# A minibinder against a thioredoxin-like fold

An aspartate projected from a loop of the target, placing a negative charge beside a largely nonpolar surface of valine, leucine and aromatic rings. The target was a thioredoxin-like fold domain-containing protein from Campylobacterota, and its partner was a 71-residue minibinder. All structures and binding changes described here were computed by a model, not measured.

Target sequence: MKKILLFSILMMFTQLFADIDWQKDLSSAFAKAAKEHKVVMVMVEGEHCKWCKKMRYRTLGDEGVEKKLSNYVTVRVMEEDEKAVKTLPEIDGVPTIFFMNADKEVIQKLVGYYDVDDFLSFITTVEEKRAAQK

Starting binder: MDKREKLRELLRSQGLQSEKKIEEIVEAFMENGLPEEMTDEEFDEFVRKSGFESDSPMFIVLRRKLREMAQ

The predicted pose of the binder on its target:
Amino acid sequence: MKKILLFSILMMFTQLFADIDWQKDLSSAFAKAAKEHKVVMVMVEGEHCKWCKKMRYRTLGDEGVEKKLSNYVTVRVMEEDEKAVKTLPEIDGVPTIFFMNADKEVIQKLVGYYDVDDFLSFITTVEEKRAAQK
Amino acid sequence: MDKREKLRELLRSQGLQSEKKIEEIVEAFMENGLPEEMTDEEFDEFVRKSGFESDSPMFIVLRRKLREMAQ
Repeated sequence: MKKILLFSILMMFTQLFADIDWQKDLSSAFAKAAKEHKVVMVMVEGEHCKWCKKMRYRTLGDEGVEKKLSNYVTVRVMEEDEKAVKTLPEIDGVPTIFFMNADKEVIQKLVGYYDVDDFLSFITTVEEKRAAQK
Repeated sequence: MDKREKLRELLRSQGLQSEKKIEEIVEAFMENGLPEEMTDEEFDEFVRKSGFESDSPMFIVLRRKLREMAQ
């Protein structure tokens, strides 16, 4: 009885910790977004970027943020990937997050680090802007 | 610390790397008023008319930080 309960609790913990489903590349992300009628979140990072690391591990690692982002198609791009970056709007620093519709229109741009509360607040703004575009 | 340099430091610490963009933002605030001194209505109007609408999230955080520092 105790062993079976312990295994159930352990499996429940591992299943509750869901990582963000990062798409392979921009073309895959936008194709999926068009098919599923979802917004794309593009995170642009740099190789030597302390704020990118903080954004990834603190804000994007938050369970509430991960749950919210499950409704989005997510993809990462390195700023050093010039071919990918040329297909995106201008980048003024890293990290930069673009929320874009499937047609690559920008809904919202976030430059820099945002904590959990601020990030969730700006996602709400993205959803309001999308609703207004109907 | 000089108000211009404080603005630059906060913009850079947020992750803004374009020196041209930093100076454009700093000059806009210096000409129109400091973000921490604006009313909510003045700030919203500034963001909308300044051509920086896509930078609104960064300005919201910047303004809050400056208000906290003034206390």

The binder's loop after helix 1 ran along that aspartate, Asp92, while helix 4 covered the target's Leu110, Tyr114 and Phe122. Each step edited the parent, meaning the best design so far.

## Helix 4 and the aromatic surface

Step 1 combined G15S, S18N, P57Y and V61F, and predicted affinity was far lower. In the parent's helix 4, Pro57 and Val61 lay against the target's Tyr114 and Phe122. The variant could not be placed reliably, perhaps because aromatic rings overfilled this close fit.

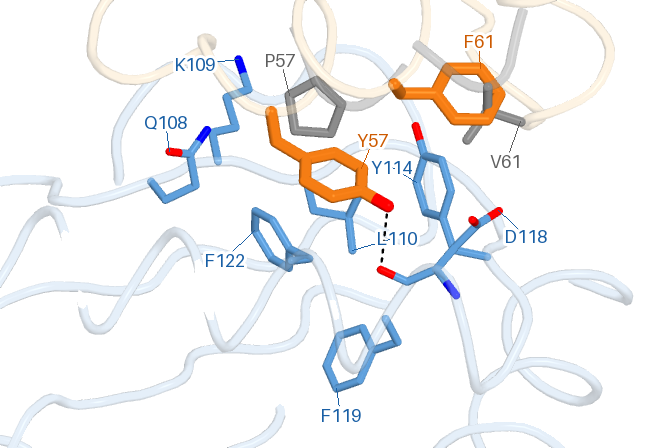
P57Y and V61F near target Leu110, Tyr114 and Phe122, with old side chains gray, new ones orange and target residues blue. The close-ups each come from a single predicted structure, whose polar contacts are dashed; a bond that most other predictions lack is treated as absent in the text.

Step 2, with Q14V, K21H, I60L and V61I, was strongly disfavored by the calculation. Binder Gln14 had hydrogen-bonded to target Tyr113, Lys21 had paired with Asp92, and Ile60 and Val61 had touched Phe122. No dependable complex emerged to show which change mattered.

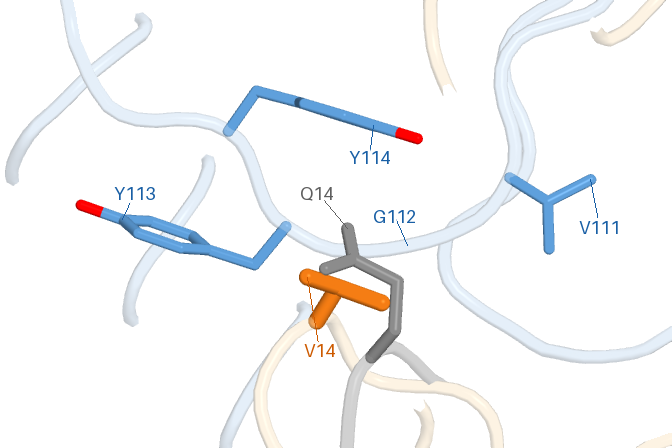
Q14V beside target Tyr113 and Tyr114.

With Q14Y, M58F and R64N, step 3 gave a poorer predicted binder. Its binding geometry was uncertain, but neutral asparagine could not have reproduced the salt bridge from binder Arg64 to target Asp118.

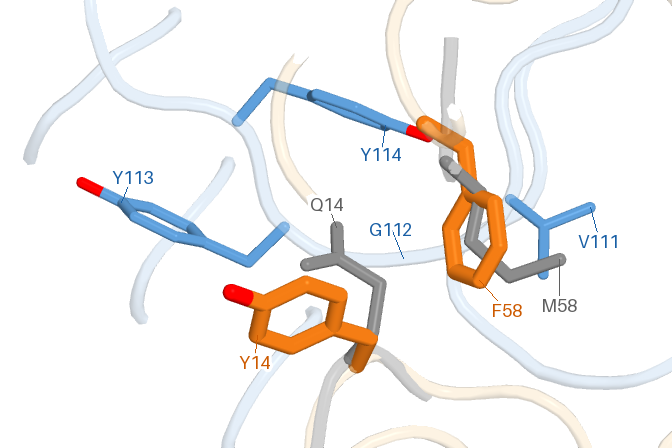
Q14Y and M58F, overlaid on the parent's pose, near target Tyr113 and Tyr114.

## Around the target's Asp92

Step 4 paired S18N with D55F and was computed to be highly favorable, becoming the parent. In the binder's loop, Asn18 kept serine's backbone hydrogen bond to target Asp92 and added side-chain bonding. In helix 4, Phe55 replaced a carboxylate near Asp92 with a ring resting against that residue and target Val111. Relief of charge repulsion probably helped, although neither edit was tested alone.

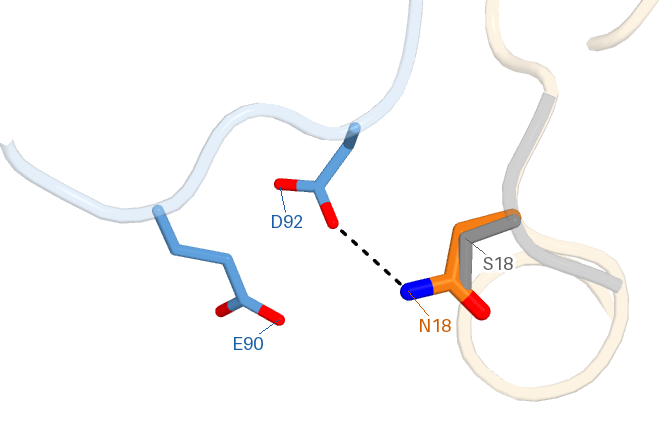
S18N beside target Glu90 and Asp92.

R12F, G15K, L16F and I60V, in step 5, underperformed badly in silico. Binder Lys15 took over Gln14's backbone bond to target Tyr113, and Phe16 met Val111 where leucine had met Asp92, suggesting that the loop had slipped. The binder's shorter Val60 no longer reached target Phe122.

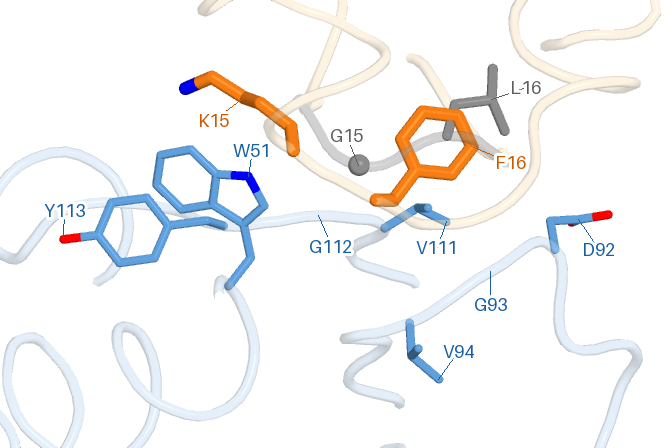
G15K and L16F among target Asp92, Val111 and Tyr113.

Step 6 introduced Q14L, I25L and S54Q, and predicted affinity was much lower. Binder Leu14 kept the backbone pairing with target Tyr113 but lost glutamine's side-chain bond. Binder position 25 stayed off the interface and position 54 at its fringe, so the contacts did not explain so large a drop.

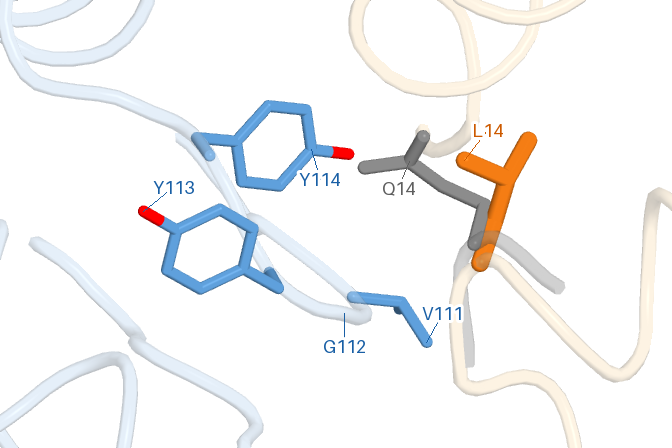
Q14L near target Gly112 and Tyr113.

The calculation heavily disfavored step 7's Q14V, L16K, K21N and M58E.

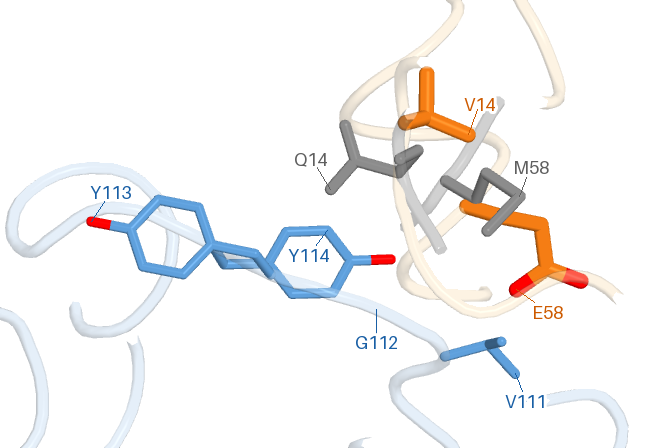
Q14V and M58E, overlaid on the parent's pose, near target Val111 and Tyr113.

## The binder's loop and its neighbors

S13N, Q17Y, N18R and V61F made step 8 a far poorer predicted binder. The parent's Gln17 and Asn18 had hydrogen-bonded along the target loop from Asp92 to Val94. Bulkier residues may have disrupted that fit, but the variant's placement was too uncertain to tell.

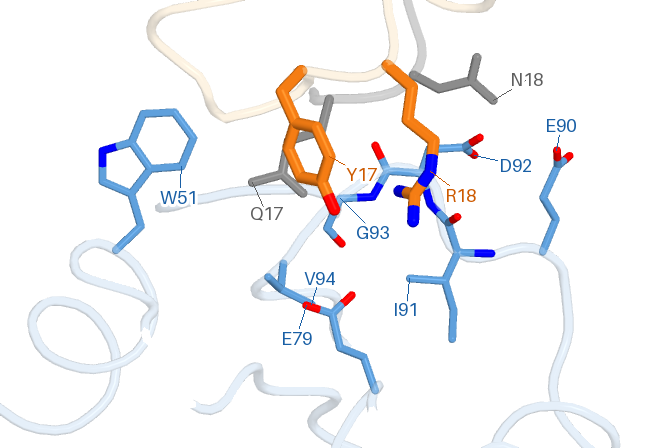
Q17Y and N18R, overlaid on the parent's pose, near target Asp92 and Val94.

Step 9, carrying G15A, Q17Y and N18S, was computed to be very unfavorable. Binder Tyr17 traded glutamine's hydrogen bonds for contact with target Val111, and Ser18 lost hold of Asp92. Binder Leu16 shifted to target Cys49 and Val94, again suggesting a rearranged loop.

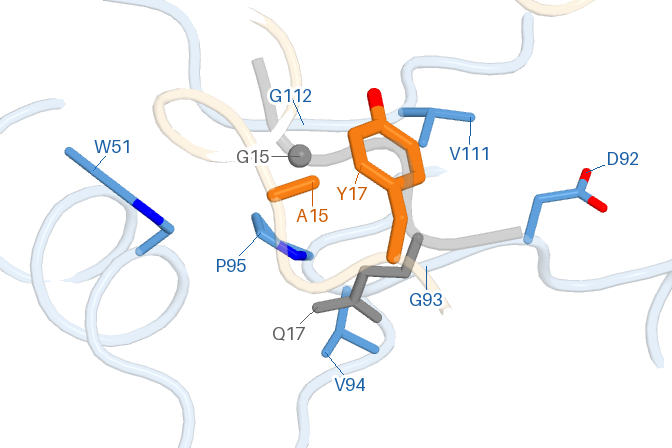
Q17Y and G15A among target Trp51, Val94 and Val111.

In step 10, N18Q and F55W left predicted affinity about level, and the parent was retained. Binder Trp55 covered target Asp92 and Val111 as phenylalanine had, whereas Gln18 gave up asparagine's hydrogen bonds. Those bonds therefore seemed dispensable, at least with a large ring at position 55.

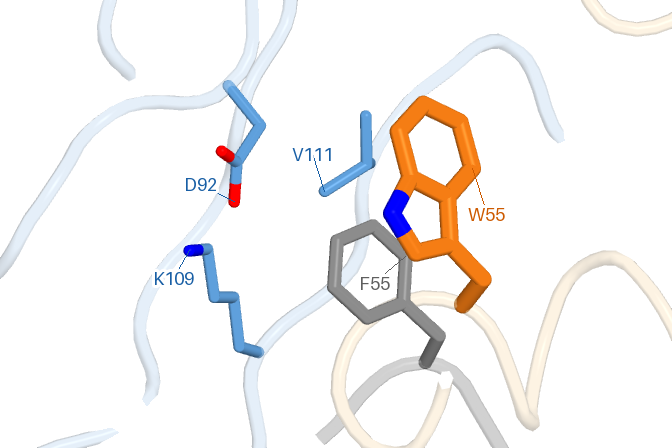
F55W beside target Asp92, Lys109 and Val111.

G15F and S54K, in step 11, were neither favored nor disfavored and were not kept. Where glycine had only grazed the target, binder Phe15 lay against Gly112 and Tyr114. Binder Lys54 paired with target Glu90 but approached the like-charged Lys109, and loop hydrogen bonds to Asp92 disappeared. Gains and losses may have cancelled.

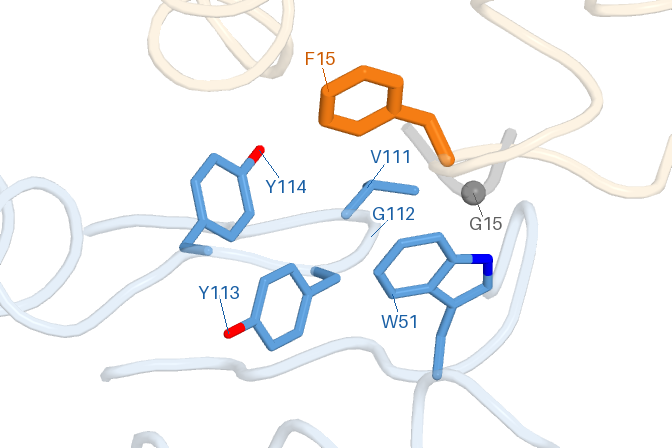
G15F near target Gly112 and Tyr114.

Step 12 brought S13V and F55H and underperformed in silico. Binder position 13 still only brushed target Trp51. His55 hydrogen-bonded to target Asp92 but gave up the packing against Val111, and binder Asn18 lost a bond to Asp92. Nonpolar cover appeared to suit this spot better than a polar ring.

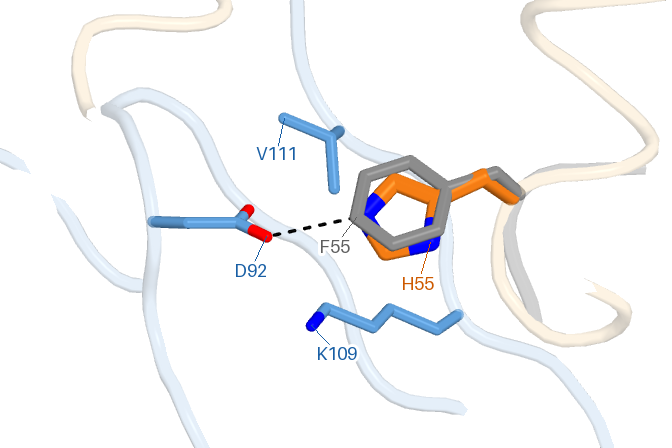
F55H beside target Asp92 and Val111.

## The target's tyrosines and acidic rim

After Q14I, K21R, P57I and R64Y in step 13, predicted affinity was far lower. The edits removed the binder proline nestled against target Leu110, Tyr114 and Phe122, along with the salt bridge to Asp118. Either loss could have contributed, but no trustworthy arrangement was found.

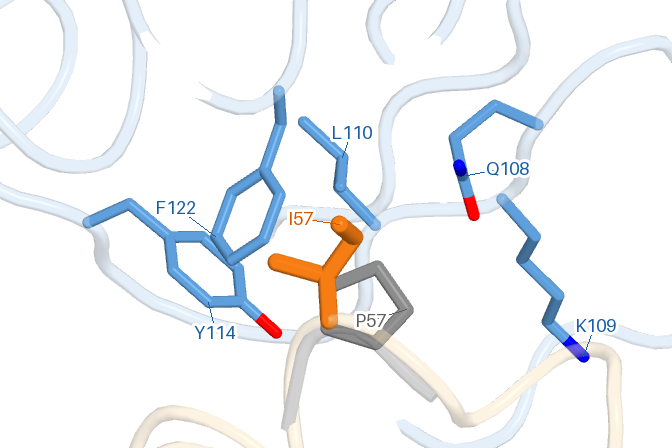
P57I, overlaid on the parent's pose, near target Leu110, Tyr114 and Phe122.

Step 14 joined G15A to M58Q and was computed to be unfavorable. Binder Ala15 gained packing against target Trp51, Gly112 and Tyr113, while Gln58 hydrogen-bonded to Val111, Tyr113 and Tyr114. Binder Gln14 and Gln17 lost hydrogen bonding, however, and the new polar contacts may not have repaid the cost of stripping water from an amide.

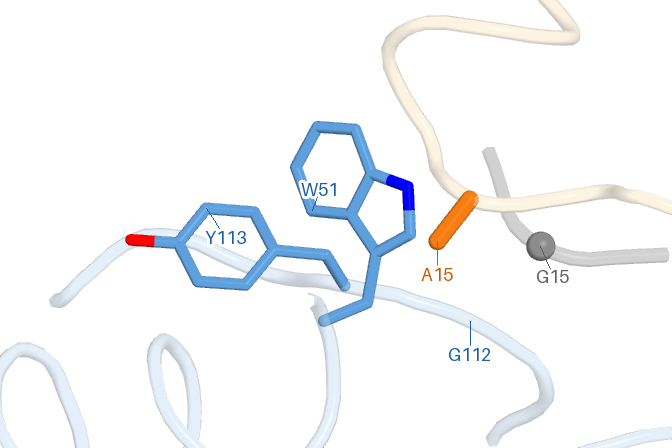
G15A beside target Trp51, Gly112 and Tyr113.

With Q14M, E31K and I60Q, step 15 outperformed the parent in silico and replaced it. At the end of binder helix 1, Met14 kept the backbone bond to target Tyr113 and exchanged glutamine's side-chain bond for contact with Tyr114, a plausible match of flexible thioether and aromatic ring. Binder Gln60 still touched target Phe122, and Lys31 made no lasting contact. Credit could not be divided among the edits.

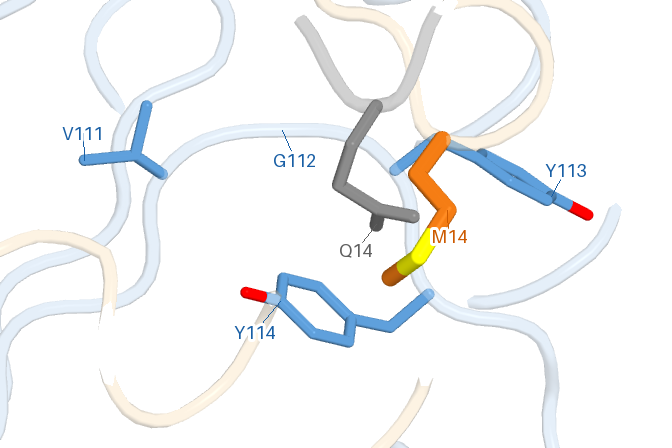
Q14M near target Tyr113 and Tyr114.

Step 16 added G15A and K65R, with essentially unchanged predicted affinity, so neither was retained. Binder Ala15 fitted against target Trp51, Gly112 and Tyr113, and Arg65 formed salt bridges to Asp115 and Asp118 that lysine had not. Binder Phe55 lost contact with target Asp92, possibly offsetting these gains.

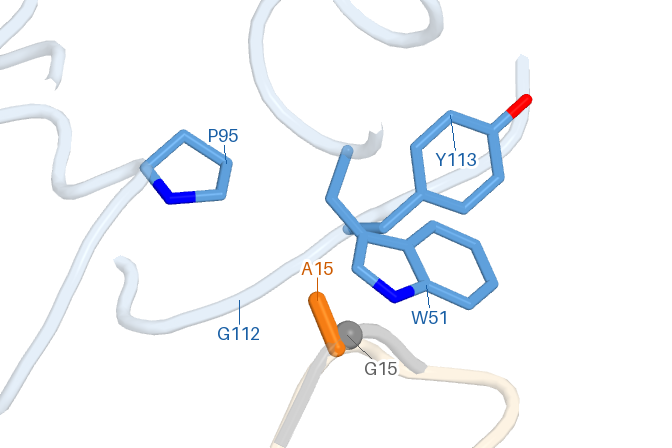
G15A among target Trp51, Pro95, Gly112 and Tyr113.

Step 17 combined G15A, F46L, F59L and K65R and was favored by the calculation, so all were kept. Binder Ala15 again met target Trp51 and Gly112, and Arg65 again bridged Asp115 and Asp118, while binder Gln60 left Phe122. Only the leucines in helices 3 and 4 distinguished this variant from the previous one. Neither touched the target steadily, so their joint effect was presumably indirect, perhaps through the binder's internal packing.

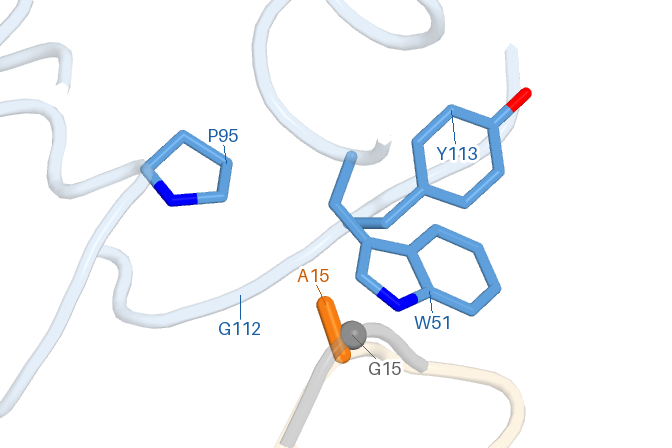
G15A facing target Trp51 and Gly112.

## The interface as a whole

The design from step 17 was the best overall and a far better predicted binder than the start. It carried Q14M, G15A, S18N, E31K, F46L, D55F, F59L, I60Q and K65R, and its interface was modelled with confidence.

Final binder: MDKREKLRELLRSMALQNEKKIEEIVEAFMKNGLPEEMTDEEFDELVRKSGFESFSPMLQVLRRRLREMAQ

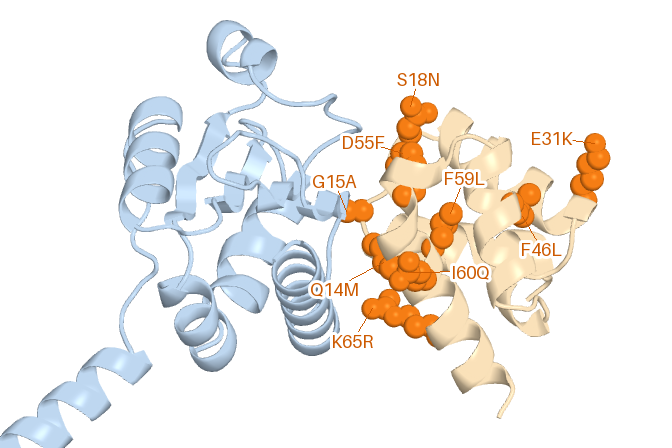
The final complex, with the target pale blue, the binder pale orange and side chains that differ from the start as orange spheres.

The predictions favored a nonpolar face on binder helix 4: phenylalanine or tryptophan at 55 over target Asp92 and Val111, compact Pro57 and Val61 against target Tyr114 and Phe122, and methionine at 58. Polar contacts framed that face, with binder Ser54 bonding to target Asp92 and Lys109, and arginines at 64 and 65 meeting the target's acidic Asp115 and Asp118 rim. Around the binder's loop, they favored Met14 with its backbone paired to target Tyr113, alanine at 15 beside target Trp51, and Gln17 bonded to the backbone of target Val94.

The features to avoid, all inferred from combined edits, were an acidic or polar residue at binder position 55 or 58, extra bulk at 57 and 61, and replacements of Leu16 or Gln17 that could shift the loop along the target.